Side-chain requirements for a minibinder against methyltransferase type 12

A binder for this site on methyltransferase type 12 must cover exposed tryptophan and proline while accommodating the charged groups around them. Burying nonpolar surface is generally favorable, but a polar group stripped of water needs a new partner. The starting design, a 79-residue minibinder, approaches this problem with helices and a C-terminal loop.

Target sequence: MITPDTKDWTWVLRARCPECGFDSRAIESGTVPALLRDNAAAWRSLLAEGEATRPRRRPDAWSTLEYACHVRDACRVYDERLTRMLTEDGPSYPNWDQDRTAEEDRYSEQDPARVATELVQAAERLAAHFERVSGEQWQRTGSRSDGAQFTVDSFARYFIHDPVHHLYDVTGNRAV

Starting binder sequence: QSLLEVLYEGFMKLAKKYGIDMEEVKRKFEENPKMVENLFTPEEFAKYQSMNEEEKEEPMELAFEIFLTITFGGRPKIN

Modelled complex:
């Protein structure tokens, strides 16, 4: 008997997300830098609410501040993975434990203004990095240690869902 | 037959097939009507209904995979 993996979100590459409306099939990977920059600007605007971003609305869901910290760190992790995919042949990178990171780095205790600066900076670095991808580099591969396989093209389209979805998580506004 | 009825019947068959707790699937289905309704657009549902039974397997399996990820796996947190 085969049980579907409830933690594997790679299906966003094959289907529209029924919650946030994101559809990677409608996205050209070359547009990801613009989408990421627009997304980061939206996070900066949300974080301008300062201390209002810190409390969780429900105990089982992250606050705006905690999601923003996660988006910043996702940009950093994926920027590092992109470097590896462009410089190594078929790298296997370790799965990221985002819940452990949130606790160890004390997301709820970070400064909203500092997080906004760091998030925009991390997003800009990754966006600029994707802009440098050209030609056959889009077909370079990499894999996550849990078995998920990517080209740089699918990696970009998979990545951008996360910050888009999390804007929906904190605002209730669908992408489309 | 409505989209919700079609999905419910398909999901209960798949839960049985995969040995997933059918009562939990039912509860999650009933708790998430907006998400479930969005698993197919009206155009996708019309296309699905025009398929033969073999062709219907893949889209239903995909819809179930998405449903399980969202309702059993928690919020998306890229890894």

All structures here are computed, and each effect on binding is inferred from a prediction model's assessment of the interface, not measured. Every substitution is made in the binder and compared with the parent, the best design so far.

1. Y18F, in the first helix, leaves predicted affinity essentially unchanged. Tyrosine rests against target I2 and P4, whereas phenylalanine keeps only I2. Neither the hydroxyl nor the P4 contact appears essential, and the parent is retained.

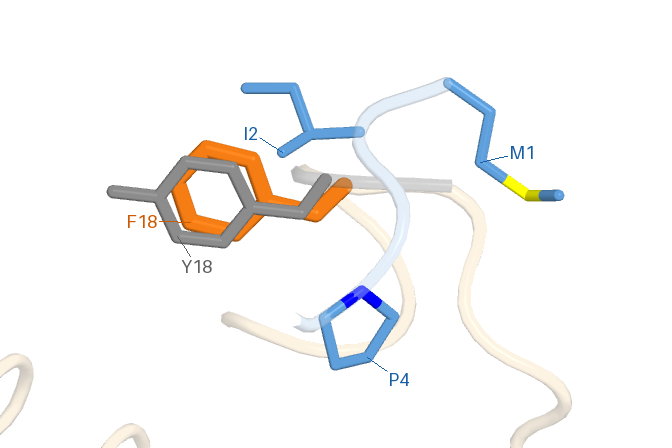
Y18F near target M1, I2 and P4, with the old side chain in gray, the new one in orange and target residues in blue. Only one of the repeated predictions is pictured each time, with dashes for its possible hydrogen bonds; the description keeps to bonds found in a majority of the models.

2. E44L, in the fourth helix, is predicted to impair binding. Glutamate forms a salt bridge with target R16, while leucine finds no lasting partner, and the hydrogen bond from binder T69 to target W11 also disappears. Leaving the arginine without this countercharge is a plausible cause. E44 stays.

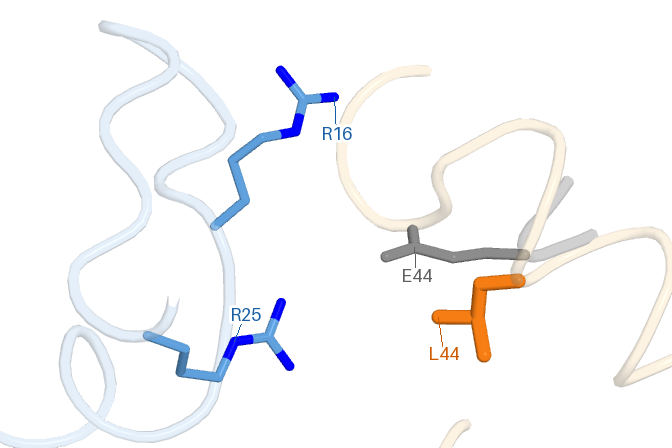
E44L with target R16 and R25.

3. With L62A, in the fifth helix, predicted affinity decreases. Leucine lies against target A15, but alanine is too short to maintain contact, and binder T69 again loses its bond to target W11. The larger side chain may help seat the helix, and it is kept.

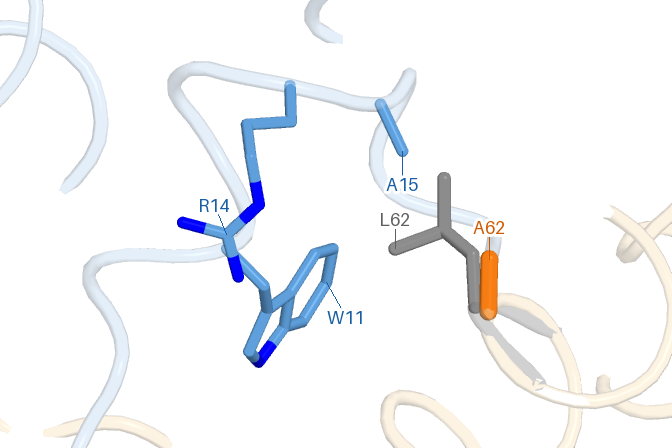
L62A with target W11, R14 and A15.

4. F40M, a loop substitution, is predicted to be harmless. Both side chains only graze target R16, so exchanging a ring for a flexible chain alters little, although binder Y18 loses contact with target I2. The parent stands.

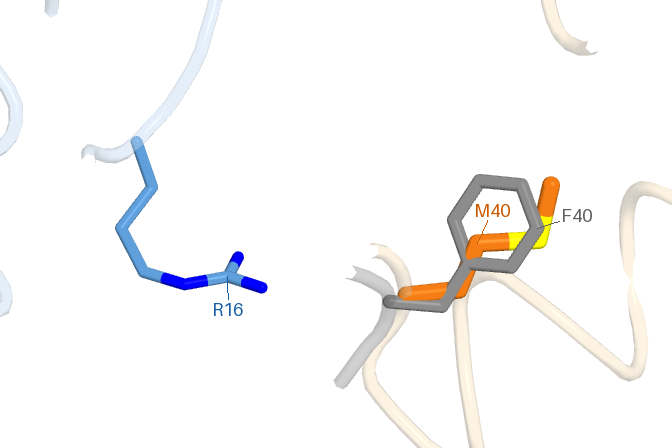
F40M beside target R16.

5. K17E reverses a charge in the first helix with no appreciable effect on predicted binding. Lysine only brushes target M1, and glutamate has no persistent contact. The position seems too peripheral for charge to matter, and the substitution is set aside.

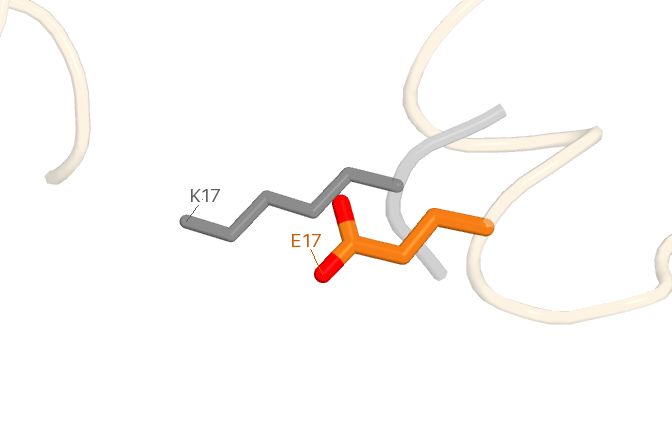
K17E, with no target residue close enough to be drawn.

6. I70A, in the fifth helix, gives a poorer predicted binder. Isoleucine nestles among target W9, W11, P18 and E19, whereas alanine merely skims W9 and E19. A new contact between binder K77 and target H70 evidently cannot offset the lost hydrophobic burial, so isoleucine remains.

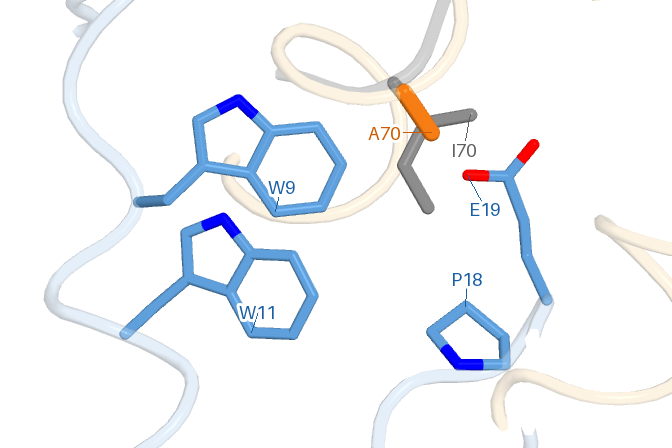
I70A among target W9, W11, P18 and E19.

7. G19R, in the loop after the first helix, is predicted to be neutral. Glycine has no stable contact, and arginine just reaches target M1, while binder Y18 lets go of target I2. The added charge finds no partner, and the parent is unchanged.

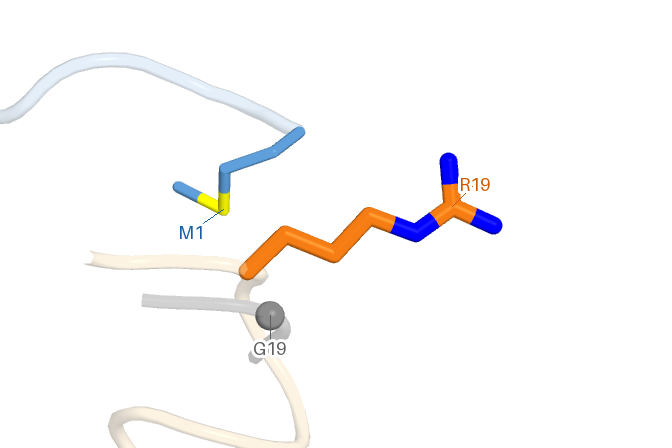
G19R near target M1.

8. I66T, in the fifth helix, is predicted to be harmful. Threonine still meets target W11 and P18, and binder L62 gains contact with target R14, so the pattern of contacts does not explain the decline. A smaller, more polar side chain probably covers these nonpolar rings less well. I66 is retained.

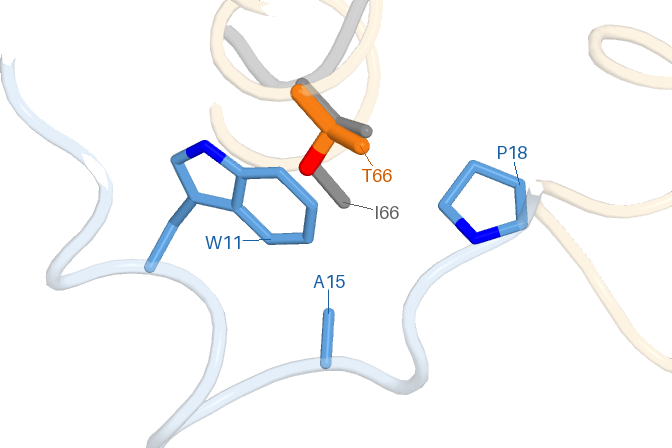
I66T with target W11, A15 and P18.

9. Predicted affinity holds steady with M35I, in the third helix. Methionine touches target P18 and E19, but isoleucine reaches only E19, and binder N38 loses its hydrogen bond to the target P18 backbone. These contacts appear dispensable here, but nothing is gained and methionine stays.

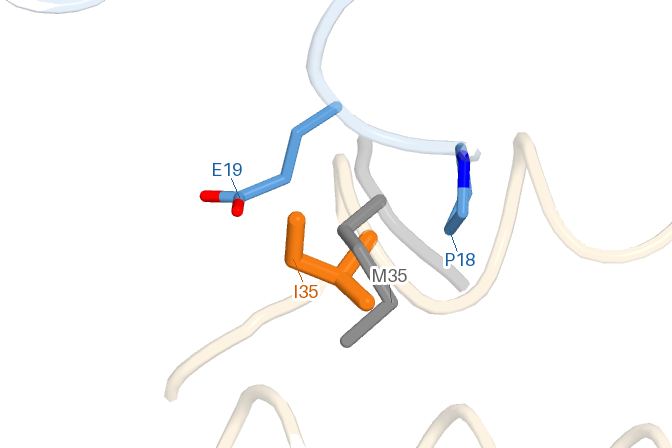
M35I beside target P18 and E19.

10. P76H, in the C-terminal loop, is predicted to improve binding. Histidine preserves proline's contacts with target W9, H161 and H165, and gives up a backbone hydrogen bond to H166 while touching and hydrogen bonding to D162. Nearby, binder I78 gains a backbone bond to target Q98, and binder R75 meets target A61 but loses its salt bridge with D169. A ring that can also donate a hydrogen bond plausibly suits this aromatic and acidic pocket. This design becomes the parent.

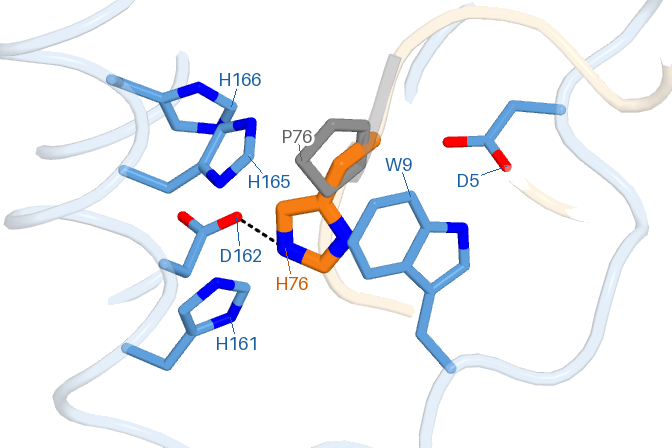
P76H among target D5, W9, H161, D162, H165 and H166.

11. N79W, at the C-terminus, neither raises nor lowers predicted affinity appreciably. Asparagine's side-chain hydrogen bonds to target N95, R144 and Y158 are lost. Tryptophan still lies against N95 and R144, adds contact with target K7 and a bond to its backbone, and preserves the main-chain bonds to target R81 and W96. With other contacts also shifting, gains and losses seem to cancel, and the parent is kept.

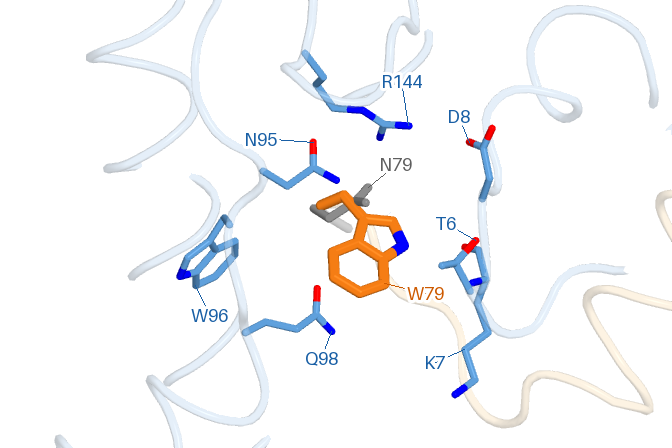
N79W with surrounding target residues, including K7, N95, W96 and R144.

12. With L39I, in the third helix, predicted affinity increases. Both isomers rest on target P18. Elsewhere, binder E65 gains contact with target W11 and binder F72 with target T6, while binder M35 leaves P18. The different branching may settle the neighboring helix more favorably, although the local contacts offer no clear explanation. I39 joins H76 in the new parent.

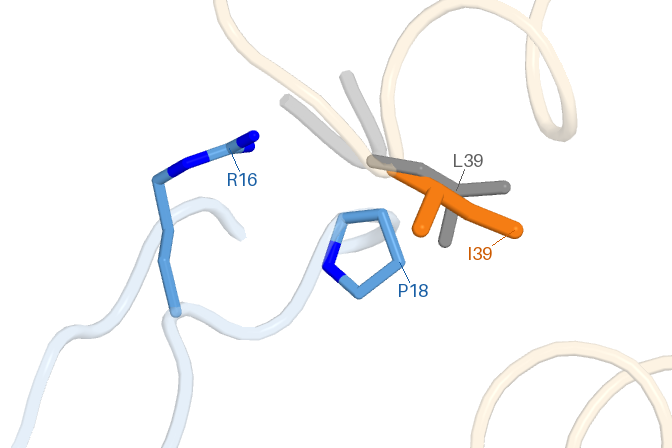
L39I beside target R16 and P18.

13. I66P is predicted to impair binding. Proline, like isoleucine, touches target W11 and P18, and binder M35 returns to P18. As with threonine, a smaller side chain probably fills the space less well, and proline may additionally strain the helix because it lacks a backbone NH. The substitution is discarded.

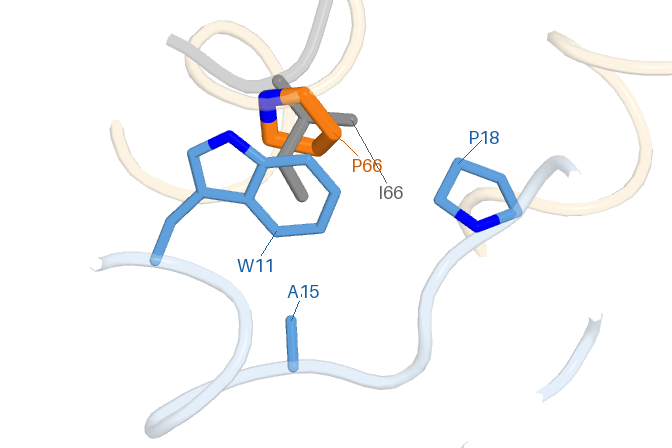
I66P with target W11, A15 and P18.

14. N38R, in the third helix, makes little difference to predicted binding. Arginine loses asparagine's side-chain hydrogen bond to target R16 but keeps its main-chain bond to that residue, along with the contact and hydrogen bond to P18. It also reaches target R174, where like charges may cancel any benefit. Asparagine stays.

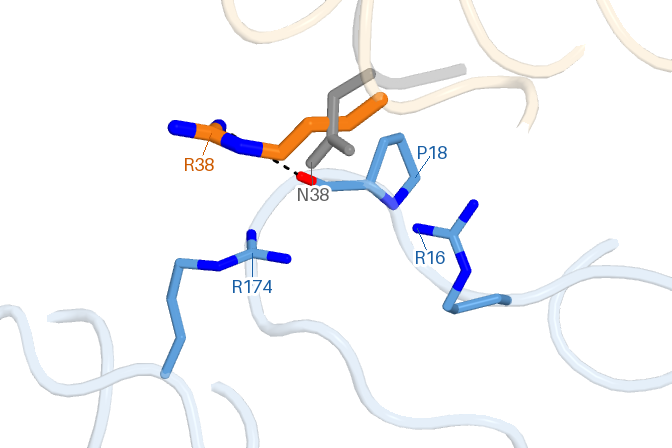
N38R with target R16, P18 and R174.

15. Y18K is predicted to be harmless. Tyrosine's contact with target P4 gives way to a glancing one between lysine and target I2. Binder G19 gains a backbone bond to I2 and binder D21 meets target M1, while binder F72 leaves target T6. This edge appears able to rearrange without an aromatic ring at position 18. The parent is retained.

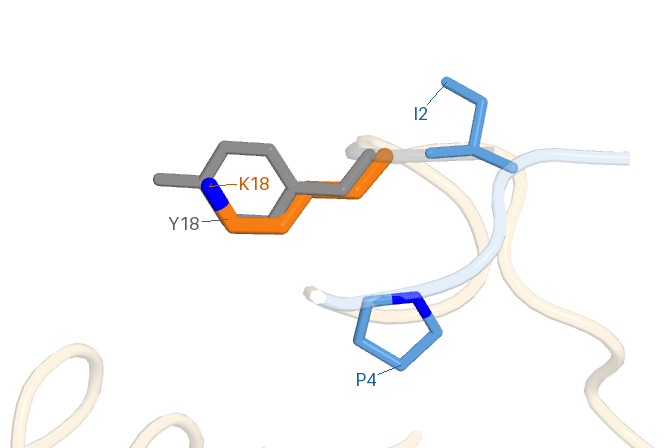
Y18K near target I2 and P4.

16. L62A, now made in the parent carrying I39 and H76, again yields a poorer predicted binder. Here leucine only grazes target W11, R14 and A15, and alanine makes no lasting contact. Such light contacts hardly explain the penalty, so leucine may also support the binder's own structure. It is kept.

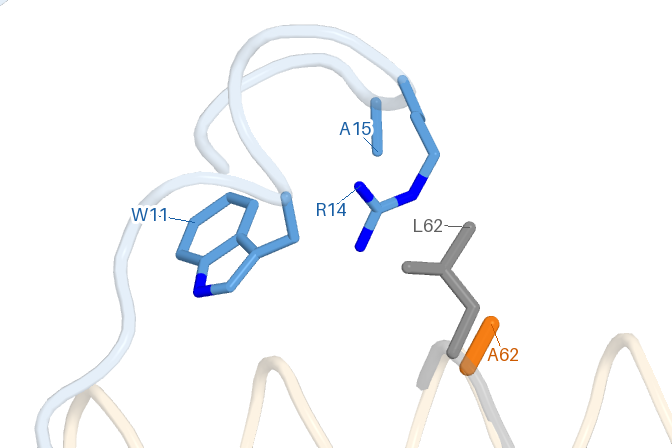
L62A in the later parent, with target W11, R14 and A15.

17. N79V is predicted to be harmful. Valine touches target R144 and bonds through its backbone to R144 and Y158, but loses asparagine's side-chain hydrogen bonds and its main-chain bonds to target R81 and W96. Binder R75 and H76 also shed contacts. Since the tolerated tryptophan keeps the R81 and W96 bonds, displacement of the terminal backbone is a likely cause. The parent stands.

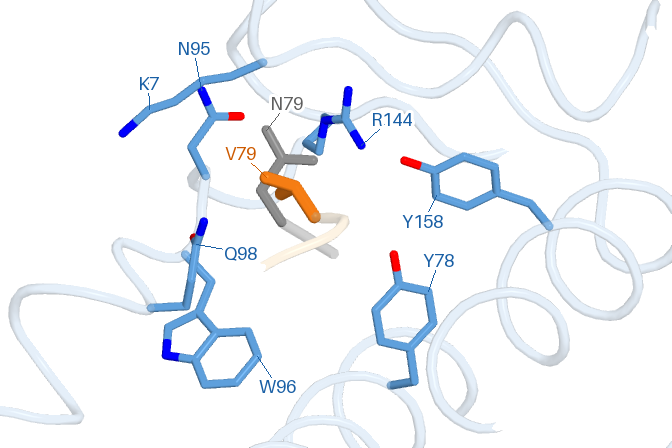
N79V with surrounding target residues, including N95, W96, R144 and Y158.

The best design is the one from trial 12, which carries P76H and L39I. Its interface is modelled with confidence, and it is a far better predicted binder than the starting design.

Final binder sequence: QSLLEVLYEGFMKLAKKYGIDMEEVKRKFEENPKMVENIFTPEEFAKYQSMNEEEKEEPMELAFEIFLTITFGGRHKIN

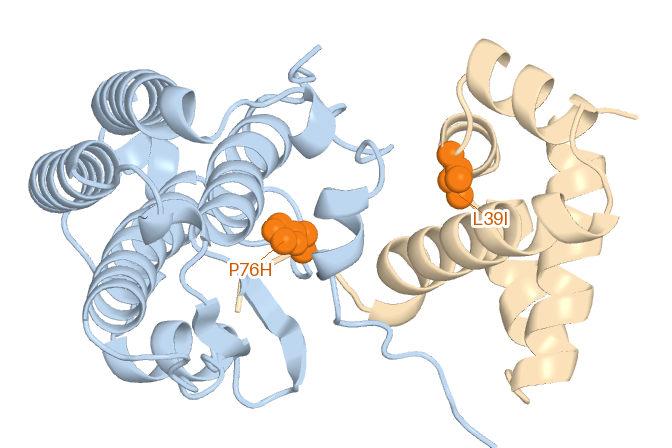
The final complex, with the target in pale blue, the binder in pale orange and the side chains that differ from the start as orange spheres.

The predictions favor substantial aliphatic side chains over the target patch formed by W9, W11, A15 and P18: isoleucine at binder positions 39, 66 and 70, and leucine at 62. They also favor an acidic residue at binder position 44, opposite target R16. Binder E65 pairs with target R14 and binder T69 hydrogen bonds to target W11, although neither is tested by substitution.

In the binder's C-terminal loop, the predictions prefer histidine to proline at 76, beside target D162, and accept asparagine or tryptophan at 79, both of which preserve backbone bonds to target R81 and W96. Between them, binder K77 pairs with target D99 and binder I78 sits among target Y78, Y158 and F159, both also untested. Binder positions 17, 18, 19, 35, 38 and 40 tolerate the substitutions tried without predicted gain. The changes to avoid, on these predictions, are shortening 62 or 70 to alanine, placing threonine or proline at 66, replacing the acid at 44 with leucine, and ending the chain with valine.